The target is a monooxygenase from Bacteroidota, possibly just one domain of it.

Target sequence: MMIPRYYTLLLFIYILSGNMMAQNKANIYTLTPPKEFENILIEKLFSDSLSSSFIIWIKKEVKPHKHLFHTENILVLEGSAEMNIEGITHILNEGSFLIIPPHHVHSVKTTSKIPLKVLSIQSPEFDGTDRVQIE

Starting minibinder: SITASLEEIGGFKMVVFTVKKDSGETLEEQIEALREEVRKLKAQLDAETDPEIRRLLRRAIKNLRRWIRMLEEALAEQEAAAAQ

Folding the sequences together gives this model.
């Protein structure tokens, strides 16, 4: 039985088929909004089938919503805010890190004069159709 | 009830689903509302020509169908519990 050889060949083919180059952004600490905005601005840093990474600036608020099929990791880079997750309020400051599982209703209210700036990493890939707004 | 809409949030085009908190709908009513929304999105997809919007609509339909399946599983669990 040649199972080990087939697995080695399949792994090699998989690597070649997934020929993706490592991508990076410049220093995310120094990134500023590339355009004017009223409330929310999103800049995509990277996306593939396994994850999507964004910088998000929030001047005012993000209304209550949930994600159907994504986990969101959030790291606060600048500013401060209150984030409500399923009725529990979390105080966010620079360096705050949170994980929002699927189906968890959450909202954000920026409390700083400067926009709240976060790194948002969503898994799996962001597809633009996972957001449920709660009214 | 549930509605789907094309929106732009933070500069990104999205299909956003909107639901009312505490609507009082049963699981069966929620499933039917989602099925109706699937029918509406399929009709919208048939008329849409922009490839980017077409991709969003197809993904939205896929996610709605997955959501319906979750509710169907919850309904089956509810029915099994009631039978005990």
């Amino acid at each position: 039985m040649m199972i080990p050889r087939y697995y080695t060949l399949l792994l090699f083919i998989y690597i070649l088929s997934g020929n993706m180059m490592a991508q990076n952004k410049a220093n995310i600490y120094t990134l500023t909004p590339p355009k004017e905005f009223e409330n929310i601005l999103i800049e995509k840093l990277f996306s593939d089938s396994l994850s999507s990474s964004f910088i998000i600036w929030i001047k005012k608020e993000v209304k209550p919503h949930k994600h159907l099929f994504h986990t969101e990791n959030i790291l606060v880079l600048e500013g401060s805010a209150e984030m409500n997750i399923e009725g529990i309020t979390h105080i966010l400051n620079e360096g705050s890190f949170l994980i929002i599982p699927p189906h968890h209703v959450h909202s954000v209210k920026t409390t700083s004069k400067i926009p709240l700036k976060v790194l948002s990493i969503q898994s799996p890939e962001f597809d633009g159709t996972d957001r449920v707004q709660i009214e | 009830s549930i509605t789907a809409s094309l929106e732009e949030i933070g500069g990104f085009k999205m299909v956003v689903f909107t639901v009312k908190k505490d609507s009082g709908e049963t699981l069966e009513e929620q499933i039917e509302a989602l099925r109706e929304e699937v029918r509406k999105l399929k009709a919208q997809l048939d008329a849409e020509t922009d490839p980017e919007i077409r991709r969003l609509l197809r993904r939205a339909i896929k996610n709605l169908r997955r959501w319906i399946r979750m509710l169907e599983e919850a309904l089956a669990e509810q029915e099994a519990a009631a039978a005990q």

Nothing here was measured: every structure and outcome is a computer prediction.

Trial 1 made the binder mutations G10E, F12I, M14K and V19P. G10 had hydrogen-bonded to the backbone of target I42, F12 touched target I42, K44 and F54, M14 met target F126 and G128, and V19 paired with target Q133 and E135. The mutant complex was predicted to be far looser than the starting one, and no reliable binding position emerged. Proline lacks a backbone NH, so V19P may have disrupted strand pairing.

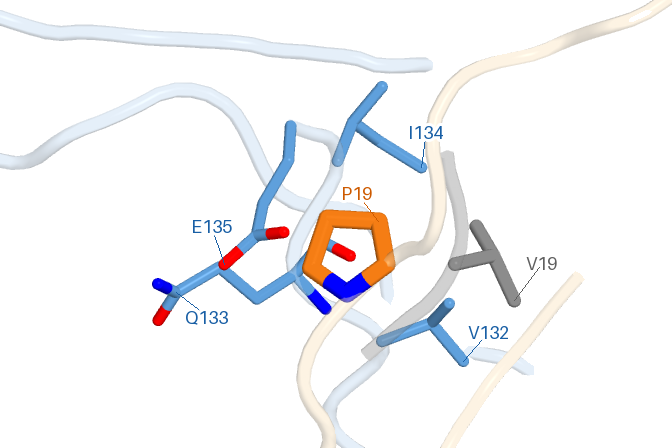
V19P overlaid on the earlier pose by target V132 to E135, with the old side chain gray, the new orange and the target blue. Each close-up shows one of several predicted models, with close polar atoms joined by dashes; the discussion ignores those that don't recur across predictions.

Trial 2 tested L56V, N63R, M70K and E73R. L56 had touched target G128, N63 hydrogen-bonded to target D127 and T129, M70 met target F69 and H103, and E73 had no steady contact. These mutations brought a decline in predicted binding. R63 lay against target L68 and F69 without those hydrogen bonds, and K70 lost contact. Arginine was probably too long to replace asparagine's short polar links.

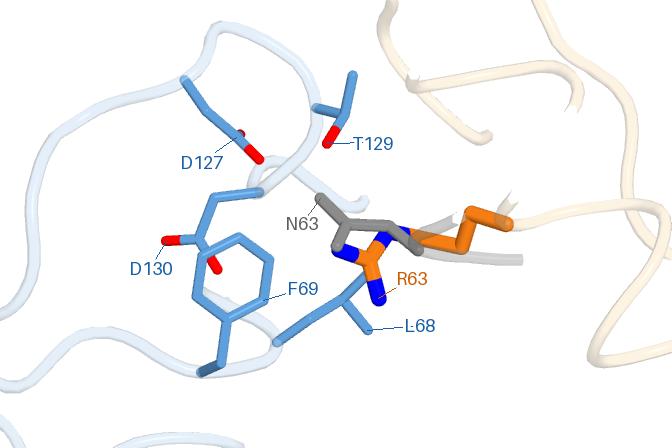
N63R near target L68, F69, D127 and T129.

Trial 3 combined F12Q, V15N, V16D and W67M. Besides F12's contacts, these concerned V15 against target G128 and T129, V16 against target R131, and W67 against target L68 and V132. Against the current lead, still the starting design, the prediction was much weaker. The binder's placement became uncertain, perhaps because asparagine and aspartate support a strand less well than valine.

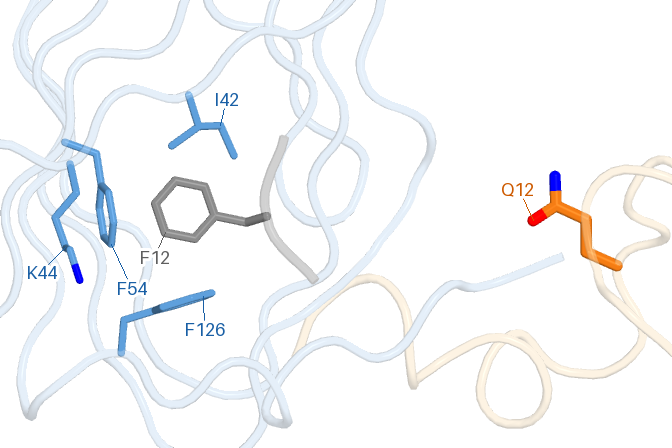
F12Q overlaid on the earlier pose by target I42, K44 and F54.

Trial 4 tried V15K, V16N, A60S and M70L. The valines had lain along target G128, T129 and R131, A60 against target T129, and M70 against target F69 and H103. The mutant was expected to bind far less avidly than the current lead. It found no dependable pose, and losing both valines was again a plausible cause.

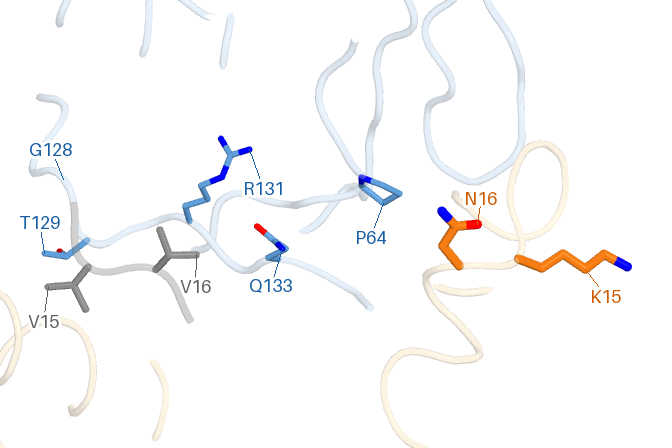
V15K and V16N overlaid on the earlier pose by target G128, T129 and R131.

Trial 5 introduced V15F, V16A, F17Y and L56A. F17 had touched target L68 and V132 and paired with target R131 and Q133, while the others lined target G128, T129 and R131. The modelled complex was much looser than the current lead's. Y17 added a hydrogen bond to target T129's backbone, but binder A60 lost target T129 and binder N63 lost its bond to target D127. Bulky F15 may have displaced the neighboring helix.

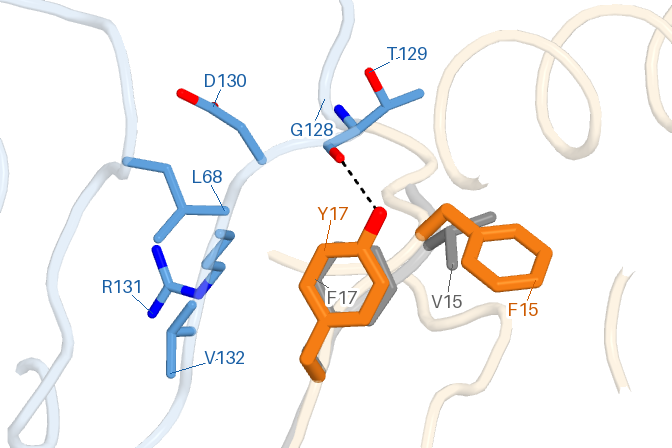
F17Y and V15F near target L68, T129 and V132.

Trial 6 made G10Y, F17L, T18A and V19K. G10 had bonded to target I42, while binder residues 17 to 19 ran along target R131 to E135. The result was a steep decline in predicted binding, with no trustworthy arrangement. Removing both an aromatic ring and a valine from beside target V132 may have cost hydrophobic contact.

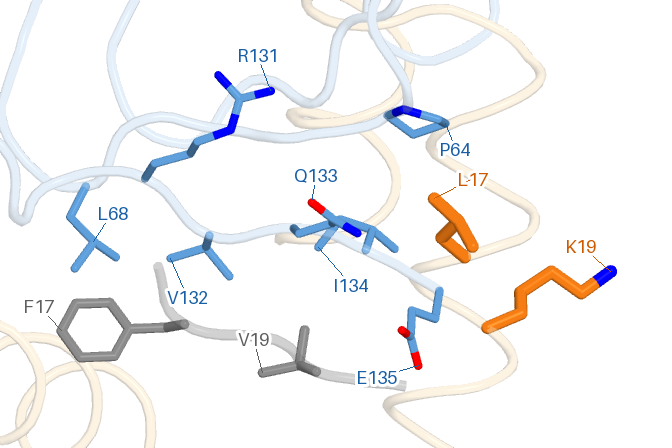
F17L and V19K overlaid on the earlier pose by target L68 and V132.

Trial 7 tested E7Q, V15I, W67Y and A83G. V15 had touched target G128 and T129, W67 met target L68 and V132, and the others had no lasting contact. Predicted binding was about equivalent to the current lead's. I15 kept its backbone bond to target G128, and Y67 exchanged target V132 for H103. These conservative swaps apparently traded similar contacts, and none was kept.

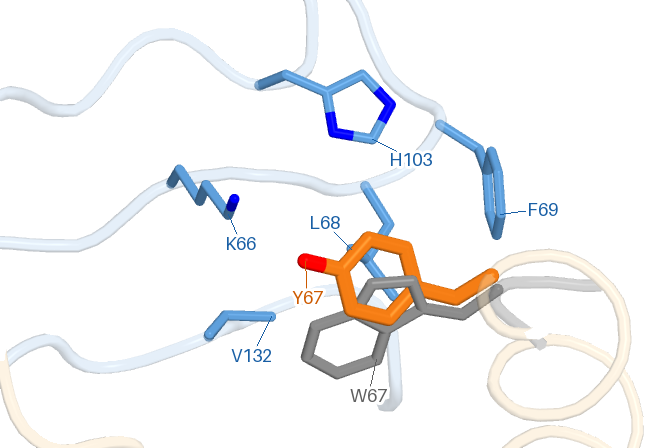
W67Y near target L68, H103 and V132.

Trial 8 combined M14E, F17Y, D46A and R59N. M14 had touched target F126 and G128, F17 target L68 and V132, and R59 target D127 and T129, while D46 had no steady partner. The mutant was expected to bind more avidly and became the current lead, carrying all four mutations forward. E14 and N59 kept the old contacts, while Y17 added target T129 and D130, hydrogen-bonding to T129's backbone. Its hydroxyl plausibly secured that loop, although trial 5 showed that tyrosine guaranteed nothing.

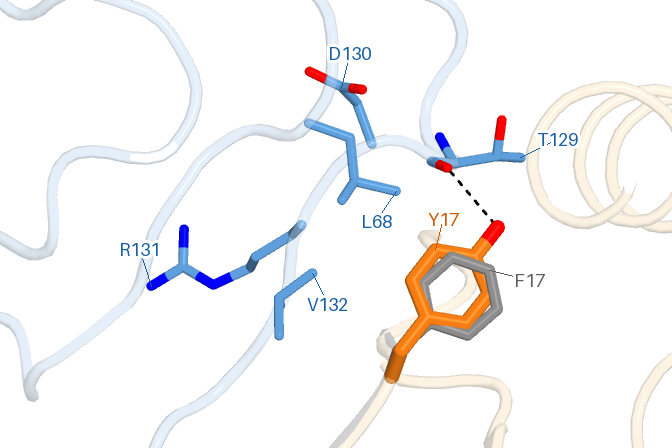
F17Y near target L68, T129, D130 and V132.

Trial 9 tried I9V, E14K, K21F and L56E. I9 had rested on target R131, E14 and L56 bordered target G128, and K21 bonded to target E135's backbone. The complex was predicted to be far looser than the current lead's, and its geometry was unresolved. Lysine at 14 had also featured in trial 1, though neither trial isolated it.

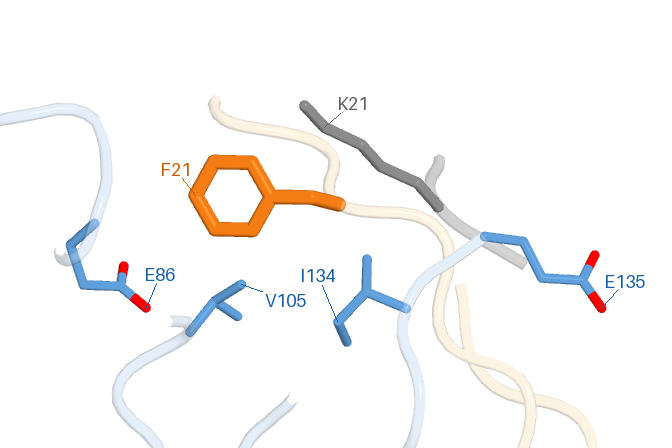
K21F near target I134 and E135.

Trial 10 introduced F12R, E14D, Y17F and R55L. F12 had covered target I42, K44 and F54, E14 met target F126 and G128, Y17 bonded to target T129, and R55 grazed target D127. Together they reduced predicted binding. R12 and D14 touched only target F126, and F17 lost target T129 and D130. Losing either the ring at 12 or the hydroxyl at 17 could explain the decline.

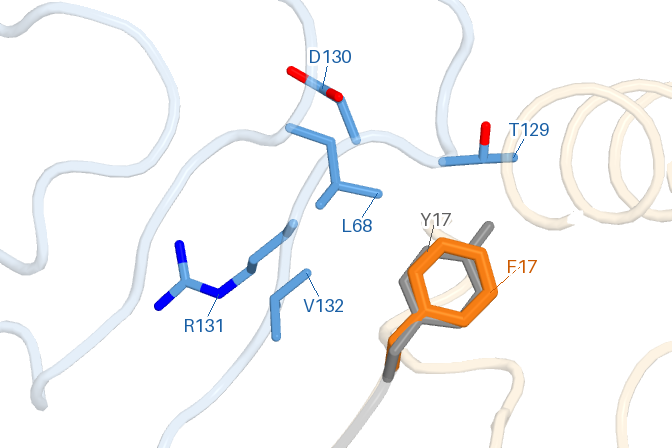
Y17F near target T129, D130 and V132.

Trial 11 made V15I, L34I, W67Y and M70E. V15 had touched target G128 and T129, W67 target L68 and V132, and M70 target H103, while L34 lay outside the interface. Predicted binding was stronger, and this design, with all four mutations, became the current lead. Y67 met target L68 and H103, and E70 touched target F69 and hydrogen-bonded to H103. Since V15I and W67Y had appeared in the neutral trial 7, glutamate's bond to histidine was an attractive explanation, though L34I and the changed background could have contributed.

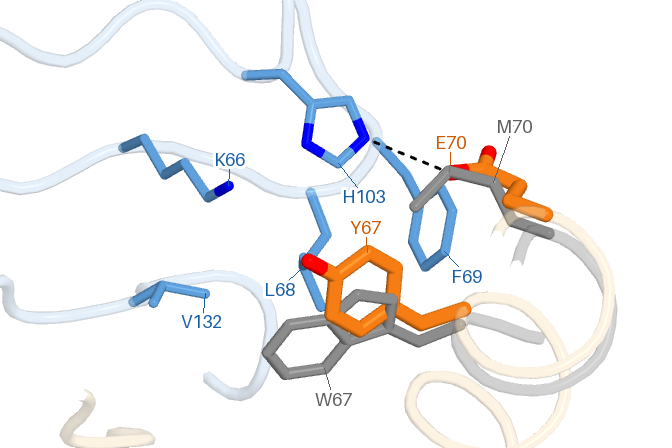
W67Y and M70E near target L68, F69 and H103.

Trial 12 tested K13Y, V16S, K20A and N59K. The lysines had only brushed target G128 and E135, V16 touched target R131, and N59 met target D127 and T129. The mutant was expected to bind much less avidly than the current lead. K59 lost target T129, and binder K21 lost its backbone bond to target E135. These modest changes did not fully explain so large a drop.

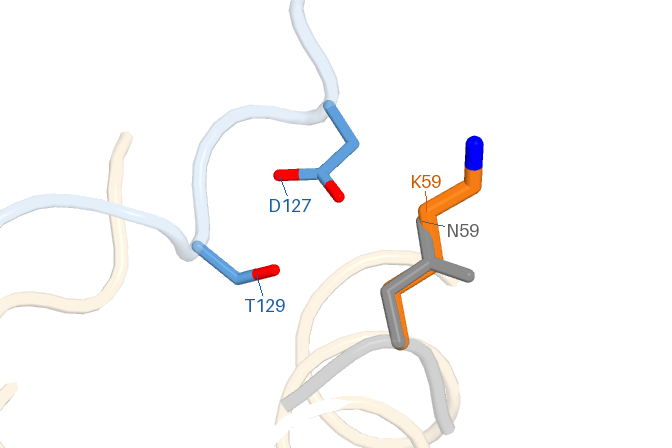
N59K near target D127 and T129.

Trial 13 combined E14F, Y17F, N63G and R66P. E14 had touched target F126 and G128, Y17 and N63 both bonded to target T129, and R66 leaned on target F69. The modelled complex was far looser than the current lead's, with no credible docking position. Glycine and proline probably destabilized the binder's second helix, and the side chains bonding to target T129 had changed too.

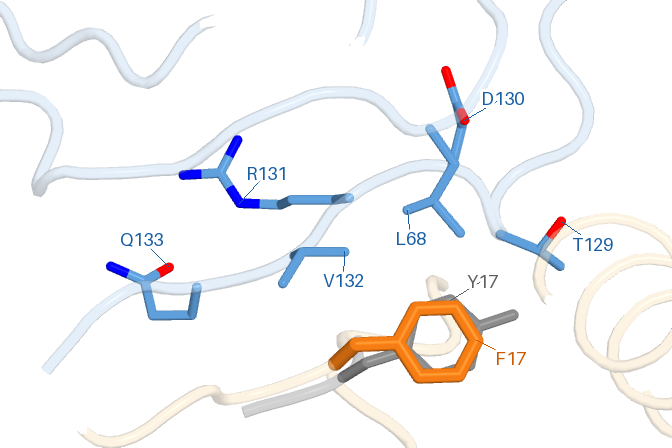
Y17F near target L68, T129 and D130.

Trial 14 tried I9M, N59L, N63D and Y67H. I9 had touched target R131, both asparagines met target D127 and T129, and Y67 lay against target L68 and H103. Predicted binding fell sharply, and the pose was uncertain. Aspartate at 63 could not donate a side-chain hydrogen bond and may have been repelled by target D127.

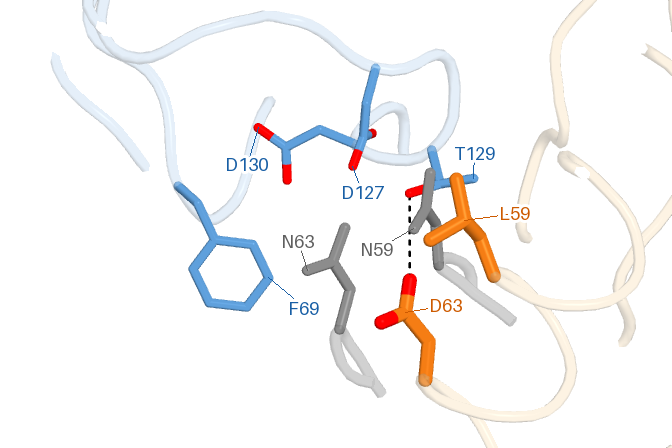
N63D and N59L near target D127, T129 and D130.

Trial 15 introduced F12E, Y17F, E70M and E72Q. F12 had touched target I42 and K44, Y17 and E70 bonded to target T129 and H103 respectively, and E72 had no steady contact. Against the current lead, the prediction was weaker. E12 retained only target I42, while F17 and M70 kept hydrophobic contacts without side-chain hydrogen bonds, suggesting that those polar links mattered.

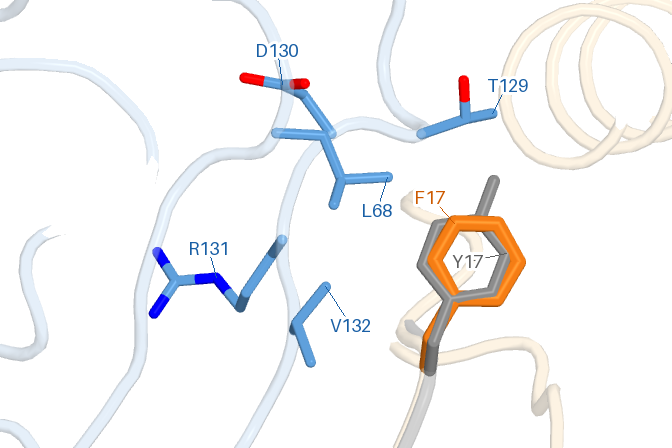
Y17F near target T129, D130 and V132.

Trial 16 made V16Q, K21Y, Y67L and E70Q. V16 had touched target R131, K21 held target I134 and E135, and Y67 and E70 shared target H103. The mutant was expected to bind far less avidly. Q16 gained a hydrogen bond to target Q133, but Y21 lost contact, L67 and Q70 barely reached the target, and binder V19 lost its backbone pairing. Both strand and helix seemed to have loosened.

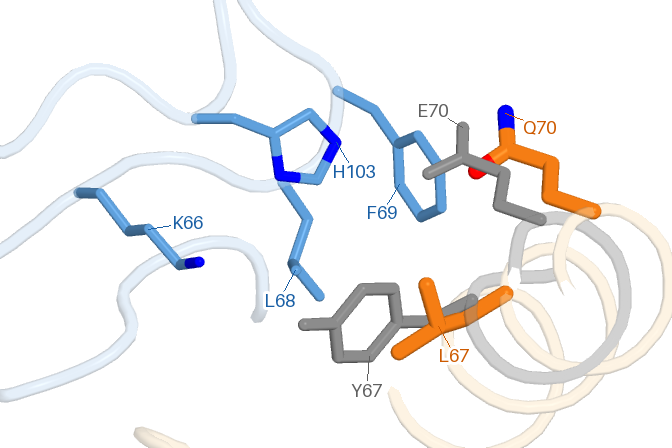
Y67L and E70Q near target L68, F69 and H103.

Trial 17 tested I15S, K21R, R66K and Y67H. I15 and K21 had bonded to the backbones of target G128 and E135, while R66 and Y67 covered target L68, F69 and H103. The complex was predicted to be much looser than the current lead's and could not be placed reliably. Serine and histidine may have offered too little hydrophobic surface.

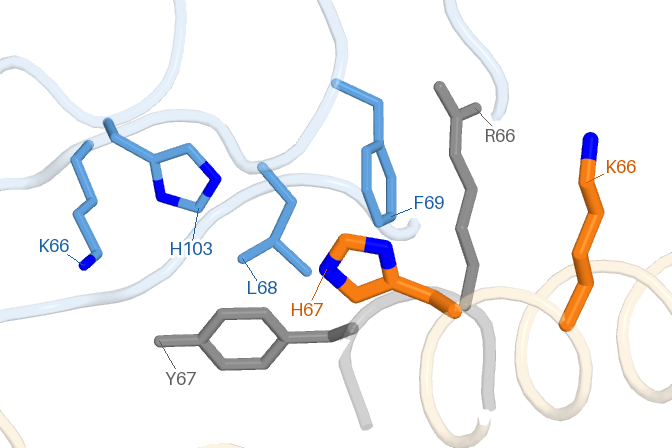
Y67H and R66K overlaid on the earlier pose by target L68, F69 and H103.

Trial 18 combined V16F, K21S, N59T and E70R. V16 had touched target R131, K21 target I134 and E135, N59 target D127 and T129, and E70 target F69 and H103. Predicted binding declined steeply. S21 lost target I134 and R70 lost target F69, but most contacts survived, including a hydrogen bond to target H103. The contacts left the size of the loss unexplained.

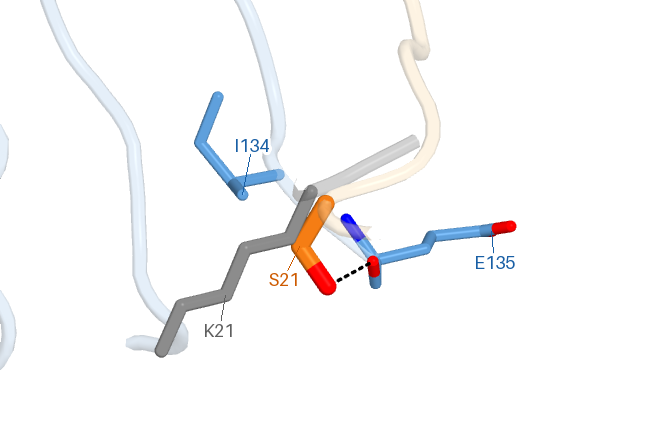
K21S near target I134 and E135.

Trial 19 tried I9W, G10I, L56S and R66W. I9 had touched target R131, G10 bonded to target I42, L56 covered target G128 and T129, and R66 met target F69. Against the current lead, the prediction was far weaker, with no settled pose. As in trials 1 and 6, the binder's loop may have needed a backbone shape that glycine adopts most easily.

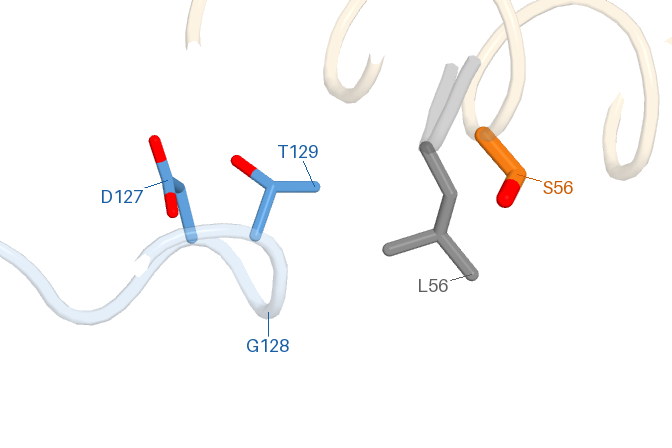
L56S overlaid on the earlier pose by target D127, G128 and T129.

The best design overall came from trial 11. It carried M14E, V15I, F17Y, L34I, D46A, R59N, W67Y and M70E, had a confidently modelled interface, and was predicted to bind better than the starting design.

Final sequence: SITASLEEIGGFKEIVYTVKKDSGETLEEQIEAIREEVRKLKAQLAAETDPEIRRLLRNAIKNLRRYIRELEEALAEQEAAAAQ

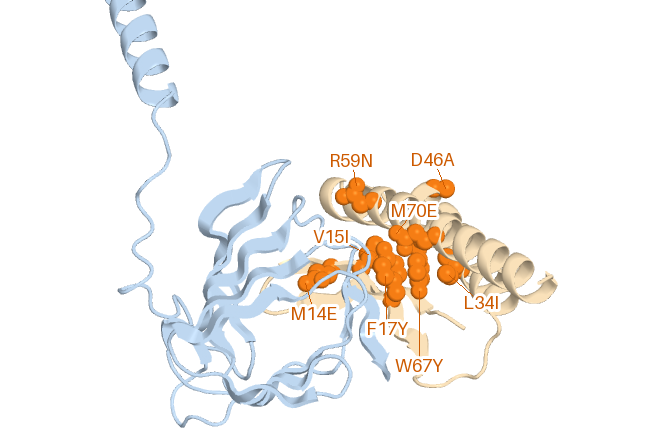
The final complex, with the target pale blue, the binder pale orange and the changed side chains as orange spheres.

Because mutations always came in groups, preferences at single positions remain inferences. The predictions favor a binder strand paired with target G128 and R131 to E135, with valine or isoleucine at binder position 15, valines at 16 and 19, and lysine at 21. They favor tyrosine at 17, whose ring covers target L68 and V132 while its hydroxyl reaches T129's backbone. Binder I9 against target R131, G10 and F12 against target I42, and E14 beside target F126 complete this side.

On the helix, the predictions favor L56, N59 and A60 against the target's D127 to T129 loop, with N63 hydrogen-bonding to it. Around target L68, F69 and H103, they favor R66, tyrosine or tryptophan at 67, and glutamate at 70. They disfavor proline in the strand or helix, replacing G10 or N63, polar substitutes for the strand's valines, and losing the aromatic rings at 12, 17 or 67.